# Nanobody mutations against an excisionase family DNA binding protein

The target is an excisionase family DNA binding protein from Microbacterium natoriense.

Target sequence: MNDDNRQGQLPIDLPGLPRLFTIPQLAEYFGVSVRTVEGWNSRGGGPRSVKIGRHVRYTEDSIREYLASRSVT

Starting nanobody, numbered sequentially: QVQLQESGGGLVQAGGSLRLSCAASGNSIDDSVVGWYRQAPGKEREFVAGIITDDNTYYADSVKGRFTISRDNAKNTVYLQMNSLKPEDTAVYYCAVAYLSSDDSPGYSYYWGQGTQVTVSS

Predicted starting complex, target first:
Amino acid sequence: MNDDNRQGQLPIDLPGLPRLFTIPQLAEYFGVSVRTVEGWNSRGGGPRSVKIGRHVRYTEDSIREYLASRSVT
Amino acid sequence: QVQLQESGGGLVQAGGSLRLSCAASGNSIDDSVVGWYRQAPGKEREFVAGIITDDNTYYADSVKGRFTISRDNAKNTVYLQMNSLKPEDTAVYYCAVAYLSSDDSPGYSYYWGQGTQVTVSS
């Protein structure tokens, strides 16, 4: 069976670096489906993502930039 | 298993330069976020520099403009170029590699090197 990290000693973020949000976390934040956020990555829209190897993540700055762009228009 | 080997530390005169290396084995750093940390005697370990992507690097205010973090995925190695060194930079330097989860989990699994001593004399 897969390993389970239930001990609670794993850090959520790497100290000193900005928080990174997963696709499900972004979906929860905006109240949309994971499929919607995946659509943003393939067709555009939504906050700018960063790709770390094969992993898609979002920074706090990306989210702020997106929110600011919506409030202007 | 994941293992990290730091190298490149030593004794250097103030104003000098050193390049630290953190060579990883076991997993590719391509899927990772890497940070350098340092701990001076009697002090808490502090963040020095980190790299998320080649275009997303971060530095503590005390080292900005003097230190540069980079990585070479082909060698599975992360570097910290330290220029214009000061006695205040004297510390044991540690690399930490955080491997990202590929599932819905937001967490990281961190691995730490054993550290390399950097001593900057006046």

All structures and outcomes here are computed predictions and may differ from real binding.

## Round 1: G35->S/I52->M/D104->T/P106->S

The predicted grip of this variant loosens, and the parent sequence stays. In the parent, CDR2 residue I52 rests against target P18 and I52, CDR3 residues D104 and P106 meet target P24 and Q25, and G35 has no stable contact. The variant cannot be placed reliably, so its contacts offer no explanation.

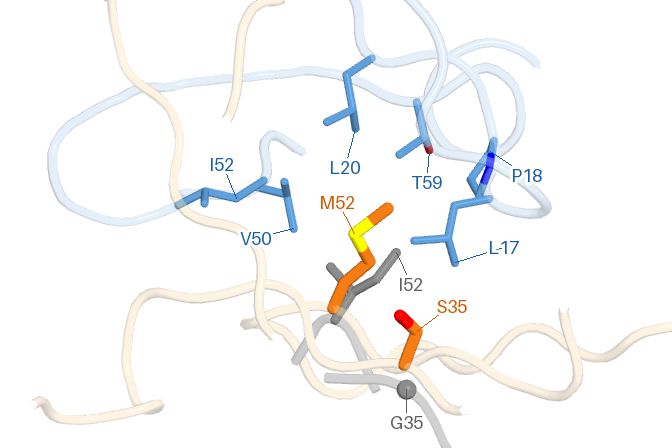
I52->M and G35->S with target L17, P18, V50 and I52, with old side chains gray, new ones orange and target residues blue. Each close-up shows one of several predicted models, with close polar atoms joined by dashes; the text counts only contacts that most of the models share.

## Round 2: D30->N/L100->W/P106->S/Y108->K

Predicted affinity is about level, and the parent is kept. In CDR1, N30 preserves the backbone hydrogen bond to target G53, which needs no particular side chain. In CDR3, W100 covers target I52, H55 and R57 as leucine does and also reaches L20. However, S106 leaves target Q25, and K108 trades tyrosine's contact with target I12 for a brush with P11 and D13. Gains and losses may cancel.

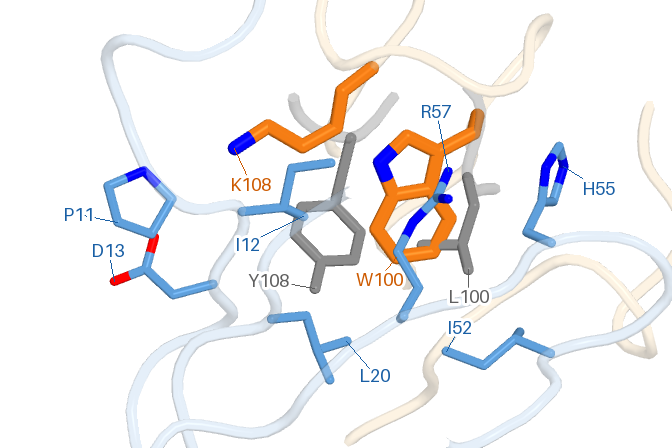
L100->W and Y108->K with target I12, L20, I52, H55 and R57.

## Round 3: S101->D/P106->V

This CDR3 variant is predicted to bind much like the parent, which stays. The backbone hydrogen bonds from S101 to target H55 and R57 disappear, as does the contact of P106 with target Q25. Neither replacement finds a partner, suggesting that these positions are not essential anchors.

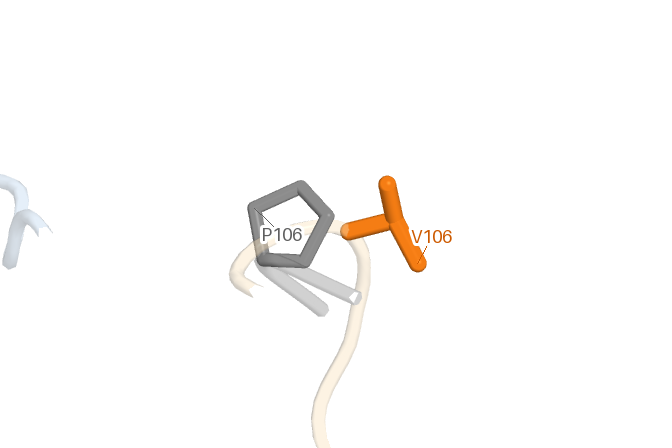
P106->V with the old binder overlaid on the new pose and no target residue near enough to draw.

## Round 4: D103->Q/S109->Y

The modelled grip tightens, and this variant becomes the parent sequence. Neither original CDR3 residue has a lasting contact. Q103 now lies against target H55 and hydrogen-bonds through its backbone to R57, while Y109 meets target G8. Binder S102 and D104 gain backbone bonds to target H55 and T22, respectively. CDR3 seems better seated along the target strand, though either mutation could be responsible.

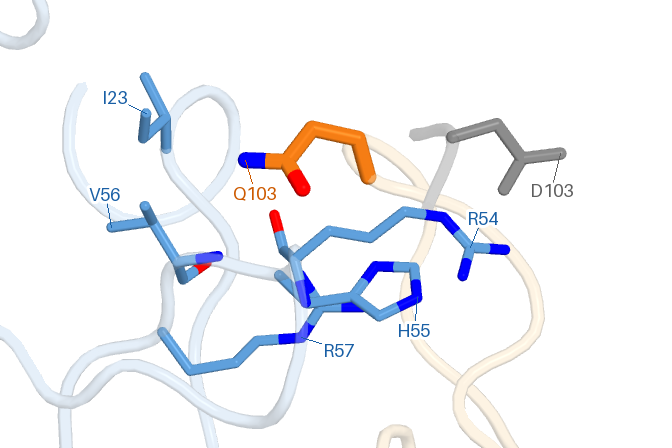
D103->Q with target H55, V56 and R57.

## Round 5: G50->R/Y58->R

Predicted affinity falls, and both CDR2 mutations are dropped. R50 replaces a glycine that grazes target L17, bonding to the backbone of target G16 and touching P18. R58 forms a salt bridge with target D61 but gives up tyrosine's cover of L17 and P18. Binder D31 also loses its hold on target H55 and the R54 backbone. Long, charged side chains may suit the nonpolar L17–P18 loop poorly.

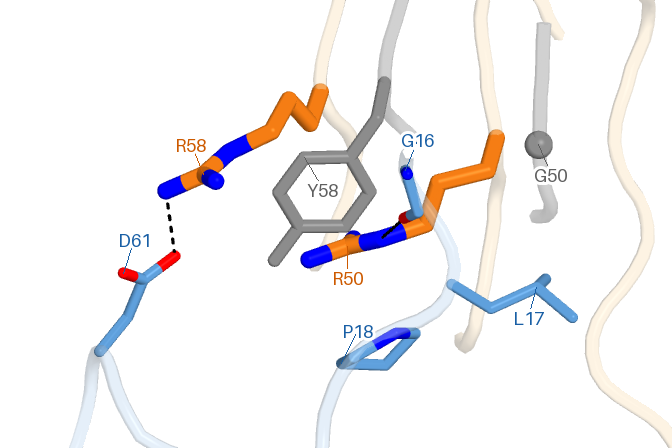
Y58->R and G50->R with target G16, L17, P18 and D61.

## Round 6: S32->P/S102->R/G107->P/Y108->F

This variant is predicted to bind more loosely, so the parent stands. P107 reaches target Q9, and F108 turns a glancing contact into packing against target P11 and I12. However, R102 loses serine's backbone bonds to target H55 and R57. In CDR1, P32 no longer skims target I52, and neighbouring D30 and D31 lose hydrogen bonds to the target's G53–R54 turn. Proline may distort this loop.

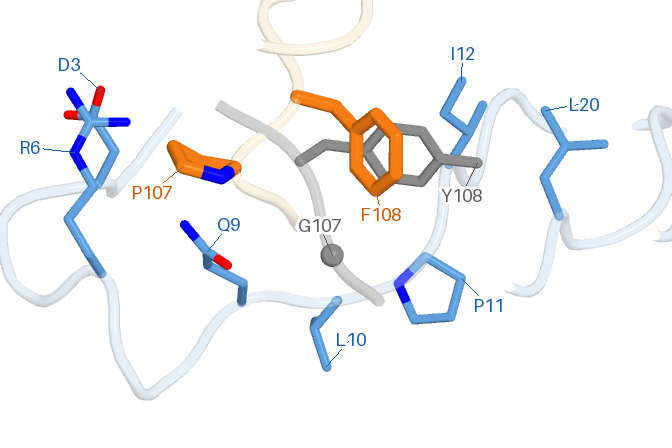
Y108->F and G107->P with target Q9, L10, P11 and I12.

## Round 7: N56->Y/Y110->T

The computed grip tightens, and both mutations are carried forward. In CDR2, N56 only skims target V50, whereas Y56 lies against it and hydrogen-bonds to target R48. Tyrosine plausibly suits this spot by offering both a ring and a hydroxyl. In CDR3, the smaller T110 has only light contact with target L14, where tyrosine packs, and with R6–G8. The contacts point to Y56, but its effect is not isolated.

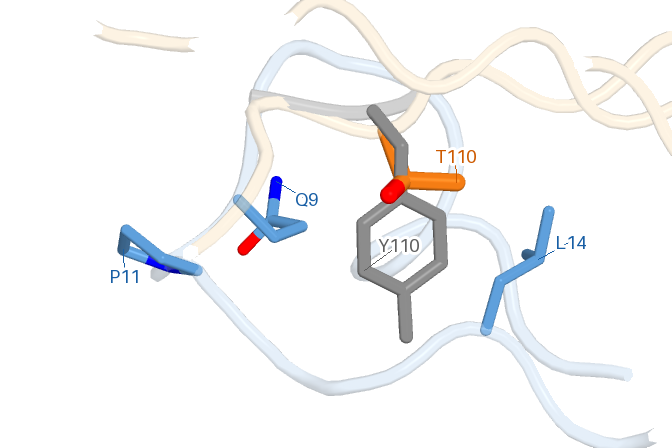
Y110->T with target Q9, P11 and L14.

## Round 8: Y58->N/Y108->P

Predicted affinity drops sharply, and the pair is discarded. N58 exchanges aromatic packing against target L17 and P18 for a hydrogen bond to the G16 backbone. P108 loses tyrosine's light contacts along the target's N-terminal segment. The nanobody shifts, moving its Y56 from target R48 and V50 to P18 and D61. One or both of the replaced tyrosines may help fix its orientation.

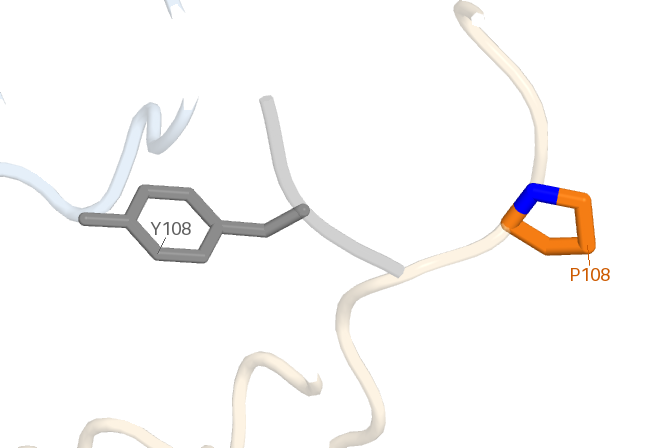
Y108->P with the old binder overlaid on the new pose and no target residue near enough to draw.

## Round 9: Y56->N/Q103->D

This double reversion is predicted to bind less tightly than the parent, which is retained. N56 loses the hydrogen bond to target R48 and only grazes V50. D103 gains a salt bridge with target R57 and touches T22 and P24, but gives up glutamine's contact with H55 and backbone bond to R57. Binder D104 also leaves target T22 and P24. The salt bridge apparently cannot offset these losses.

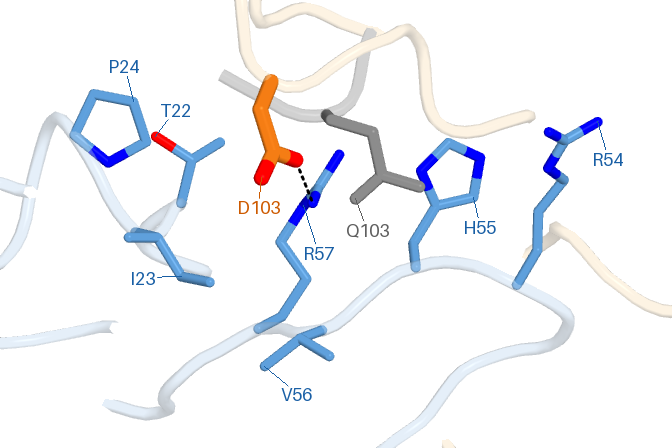
Q103->D with target T22, P24, H55 and R57.

## Round 10: P106->Q/Y108->H

The expected grip loosens, and the parent is unchanged. Q106 adds a hydrogen bond to target Q25 but lacks proline's contact with T22. H108, like tyrosine, only brushes the target's N-terminal segment, and no longer reaches L14 or L20. Reduced nonpolar contact or a more flexible CDR3 could explain the result.

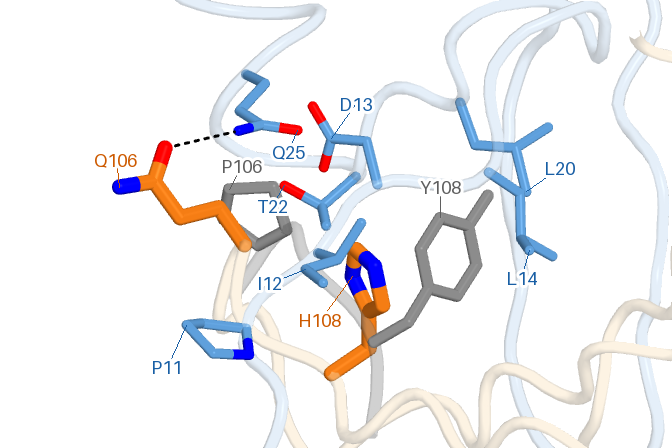
P106->Q and Y108->H with target L14, L20, T22 and Q25.

## Round 11: D31->E/Y111->N

Predicted affinity declines, and neither mutation is kept. E31 preserves the salt bridge with target R54 but loses aspartate's hydrogen bond to the R54 backbone and its contact with H55. CDR3 position 111 has no stable target contact in either form. Side-chain length at 31 therefore seems to matter beyond charge, although an indirect effect of N111 remains possible.

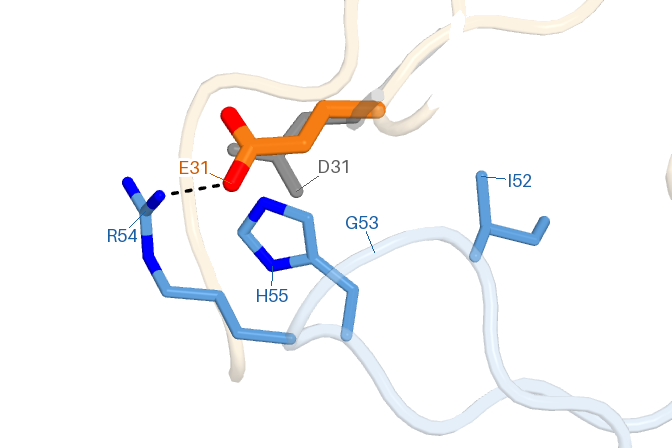
D31->E with target G53, R54 and H55.

## Round 12: D30->N/Y108->N

Binding is expected to be looser than in the parent, which remains. N30 again keeps the backbone bond to target G53. N108 replaces tyrosine's broad, light contact with a hydrogen bond to the target I12 backbone. Binder S102 and Q103 lose their backbone bonds to target R57, while S101 gains one, suggesting that CDR3 slips along the strand.

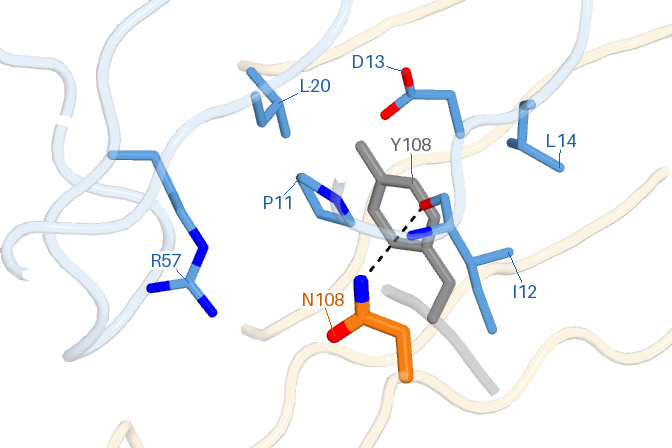
Y108->N with target I12, D13, L14 and R57.

## Round 13: D31->Q/Q103->W

The modelled grip slackens, and the variant is set aside. Neutral Q31 touches target G53 but loses the salt bridge and hydrogen bond to R54, and binder D30 loses its bond to G53. W103 keeps the backbone bond to target R57 while turning from H55 toward I23, P24 and V34. This added nonpolar contact may not compensate for the disturbed CDR1.

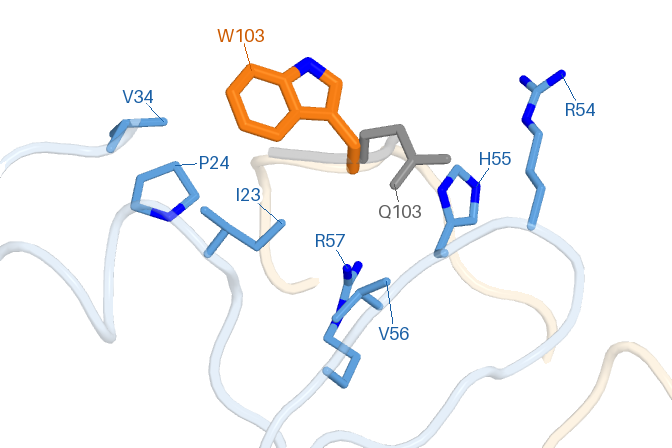
Q103->W with target I23, P24, V34 and R57.

## Round 14: G50->T/Y108->W

Predicted affinity suffers a large loss, and the parent stays. Both mutations enlarge residues that touch the target lightly, G50 at target L17 and Y108 along the N-terminal segment. Crowding is conceivable, but the variant has no dependable placement from which to judge the cause.

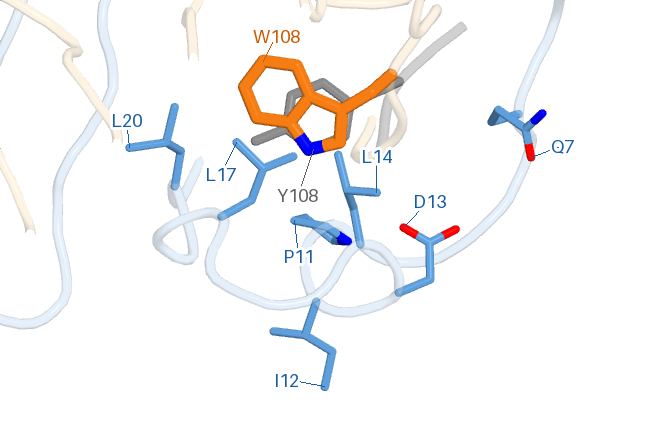
Y108->W with target P11, I12, L14 and L17.

## Round 15: D31->W/Y108->F

This variant is predicted to be a looser binder than the parent and is dropped. W31 only skims the target's I52–H55 turn, with none of aspartate's polar bonds to R54. F108 settles against target D13, where tyrosine makes lighter but wider contact. As in rounds 11 and 13, the loss of D31 is a plausible cause.

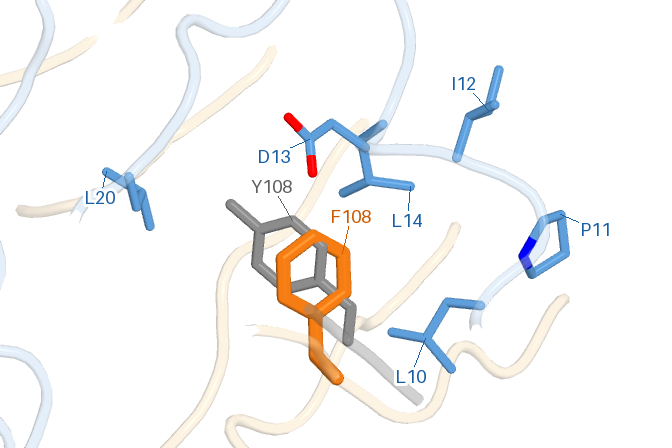
Y108->F with target L10, I12, D13 and L14.

## Round 16: I52->L/S101->L/S102->G/D104->Y

The predicted grip tightens, and all four mutations are adopted. Y104 trades aspartate's backbone bond to target T22 for packing across I23 and P24 and a hydrogen bond to E38, an acid that would repel aspartate. L52 keeps target P18 but leaves target I52, which binder V33 now covers. G102 retains the backbone bond to target R57 but not H55, and position 101 still has no steady contact. Y104 offers the clearest explanation, though it is not tested alone.

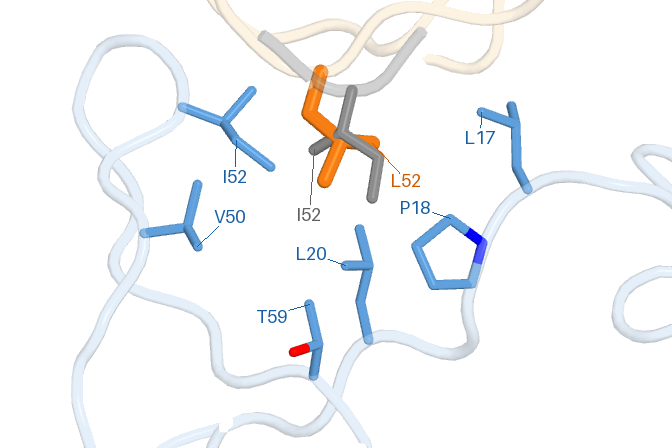
I52->L with target P18, L20, V50 and I52.

## What the target favors

The best design combines the mutations of rounds 4, 7 and 16. It is predicted to bind far better than the starting nanobody, with moderate confidence in the modelled interface.

Final sequence: QVQLQESGGGLVQAGGSLRLSCAASGNSIDDSVVGWYRQAPGKEREFVAGILTDDYTYYADSVKGRFTISRDNAKNTVYLQMNSLKPEDTAVYYCAVAYLLGQYSPGYYTYWGQGTQVTVSS

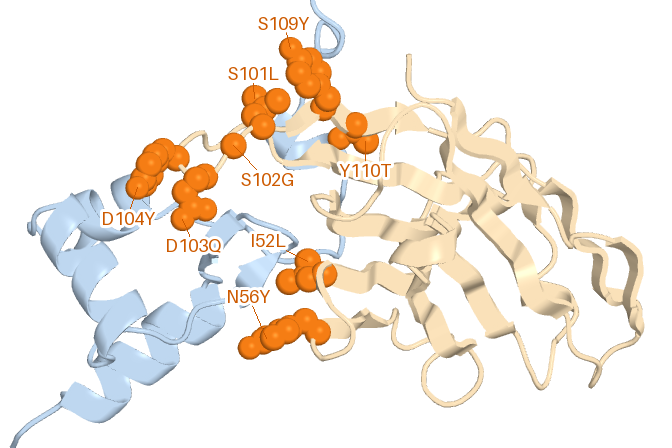
The whole final complex, with the target pale blue, the binder pale orange and side chains that differ from the start as orange spheres.

The predictions favor a CDR3 that hydrogen-bonds through its backbone to the target's H55–R57 strand, here using G102, Q103 and S105, with a nonpolar residue at 100 over target I52, H55 and R57. In CDR1, they favor a short acidic side chain at 31 for target R54, beside the backbone bond from position 30 to target G53.

Tyrosine appears well suited where nonpolar surface adjoins a polar partner: binder Y56 at target V50 and R48, Y104 at target I23, P24 and E38, and Y108 at target L10 and D13. The target's L14–P18 loop favors nonpolar cover, supplied by framework Y37 and F47 and by CDR2 L52 and Y58.

The predictions argue against replacing binder D31, enlarging G50, or exchanging Y58 for a polar or charged residue, and no variant replacing Y108 improves on its parent. New salt bridges or hydrogen bonds do not ensure a predicted gain when existing packing is lost. Because every round combines mutations, these preferences for single positions remain inferences.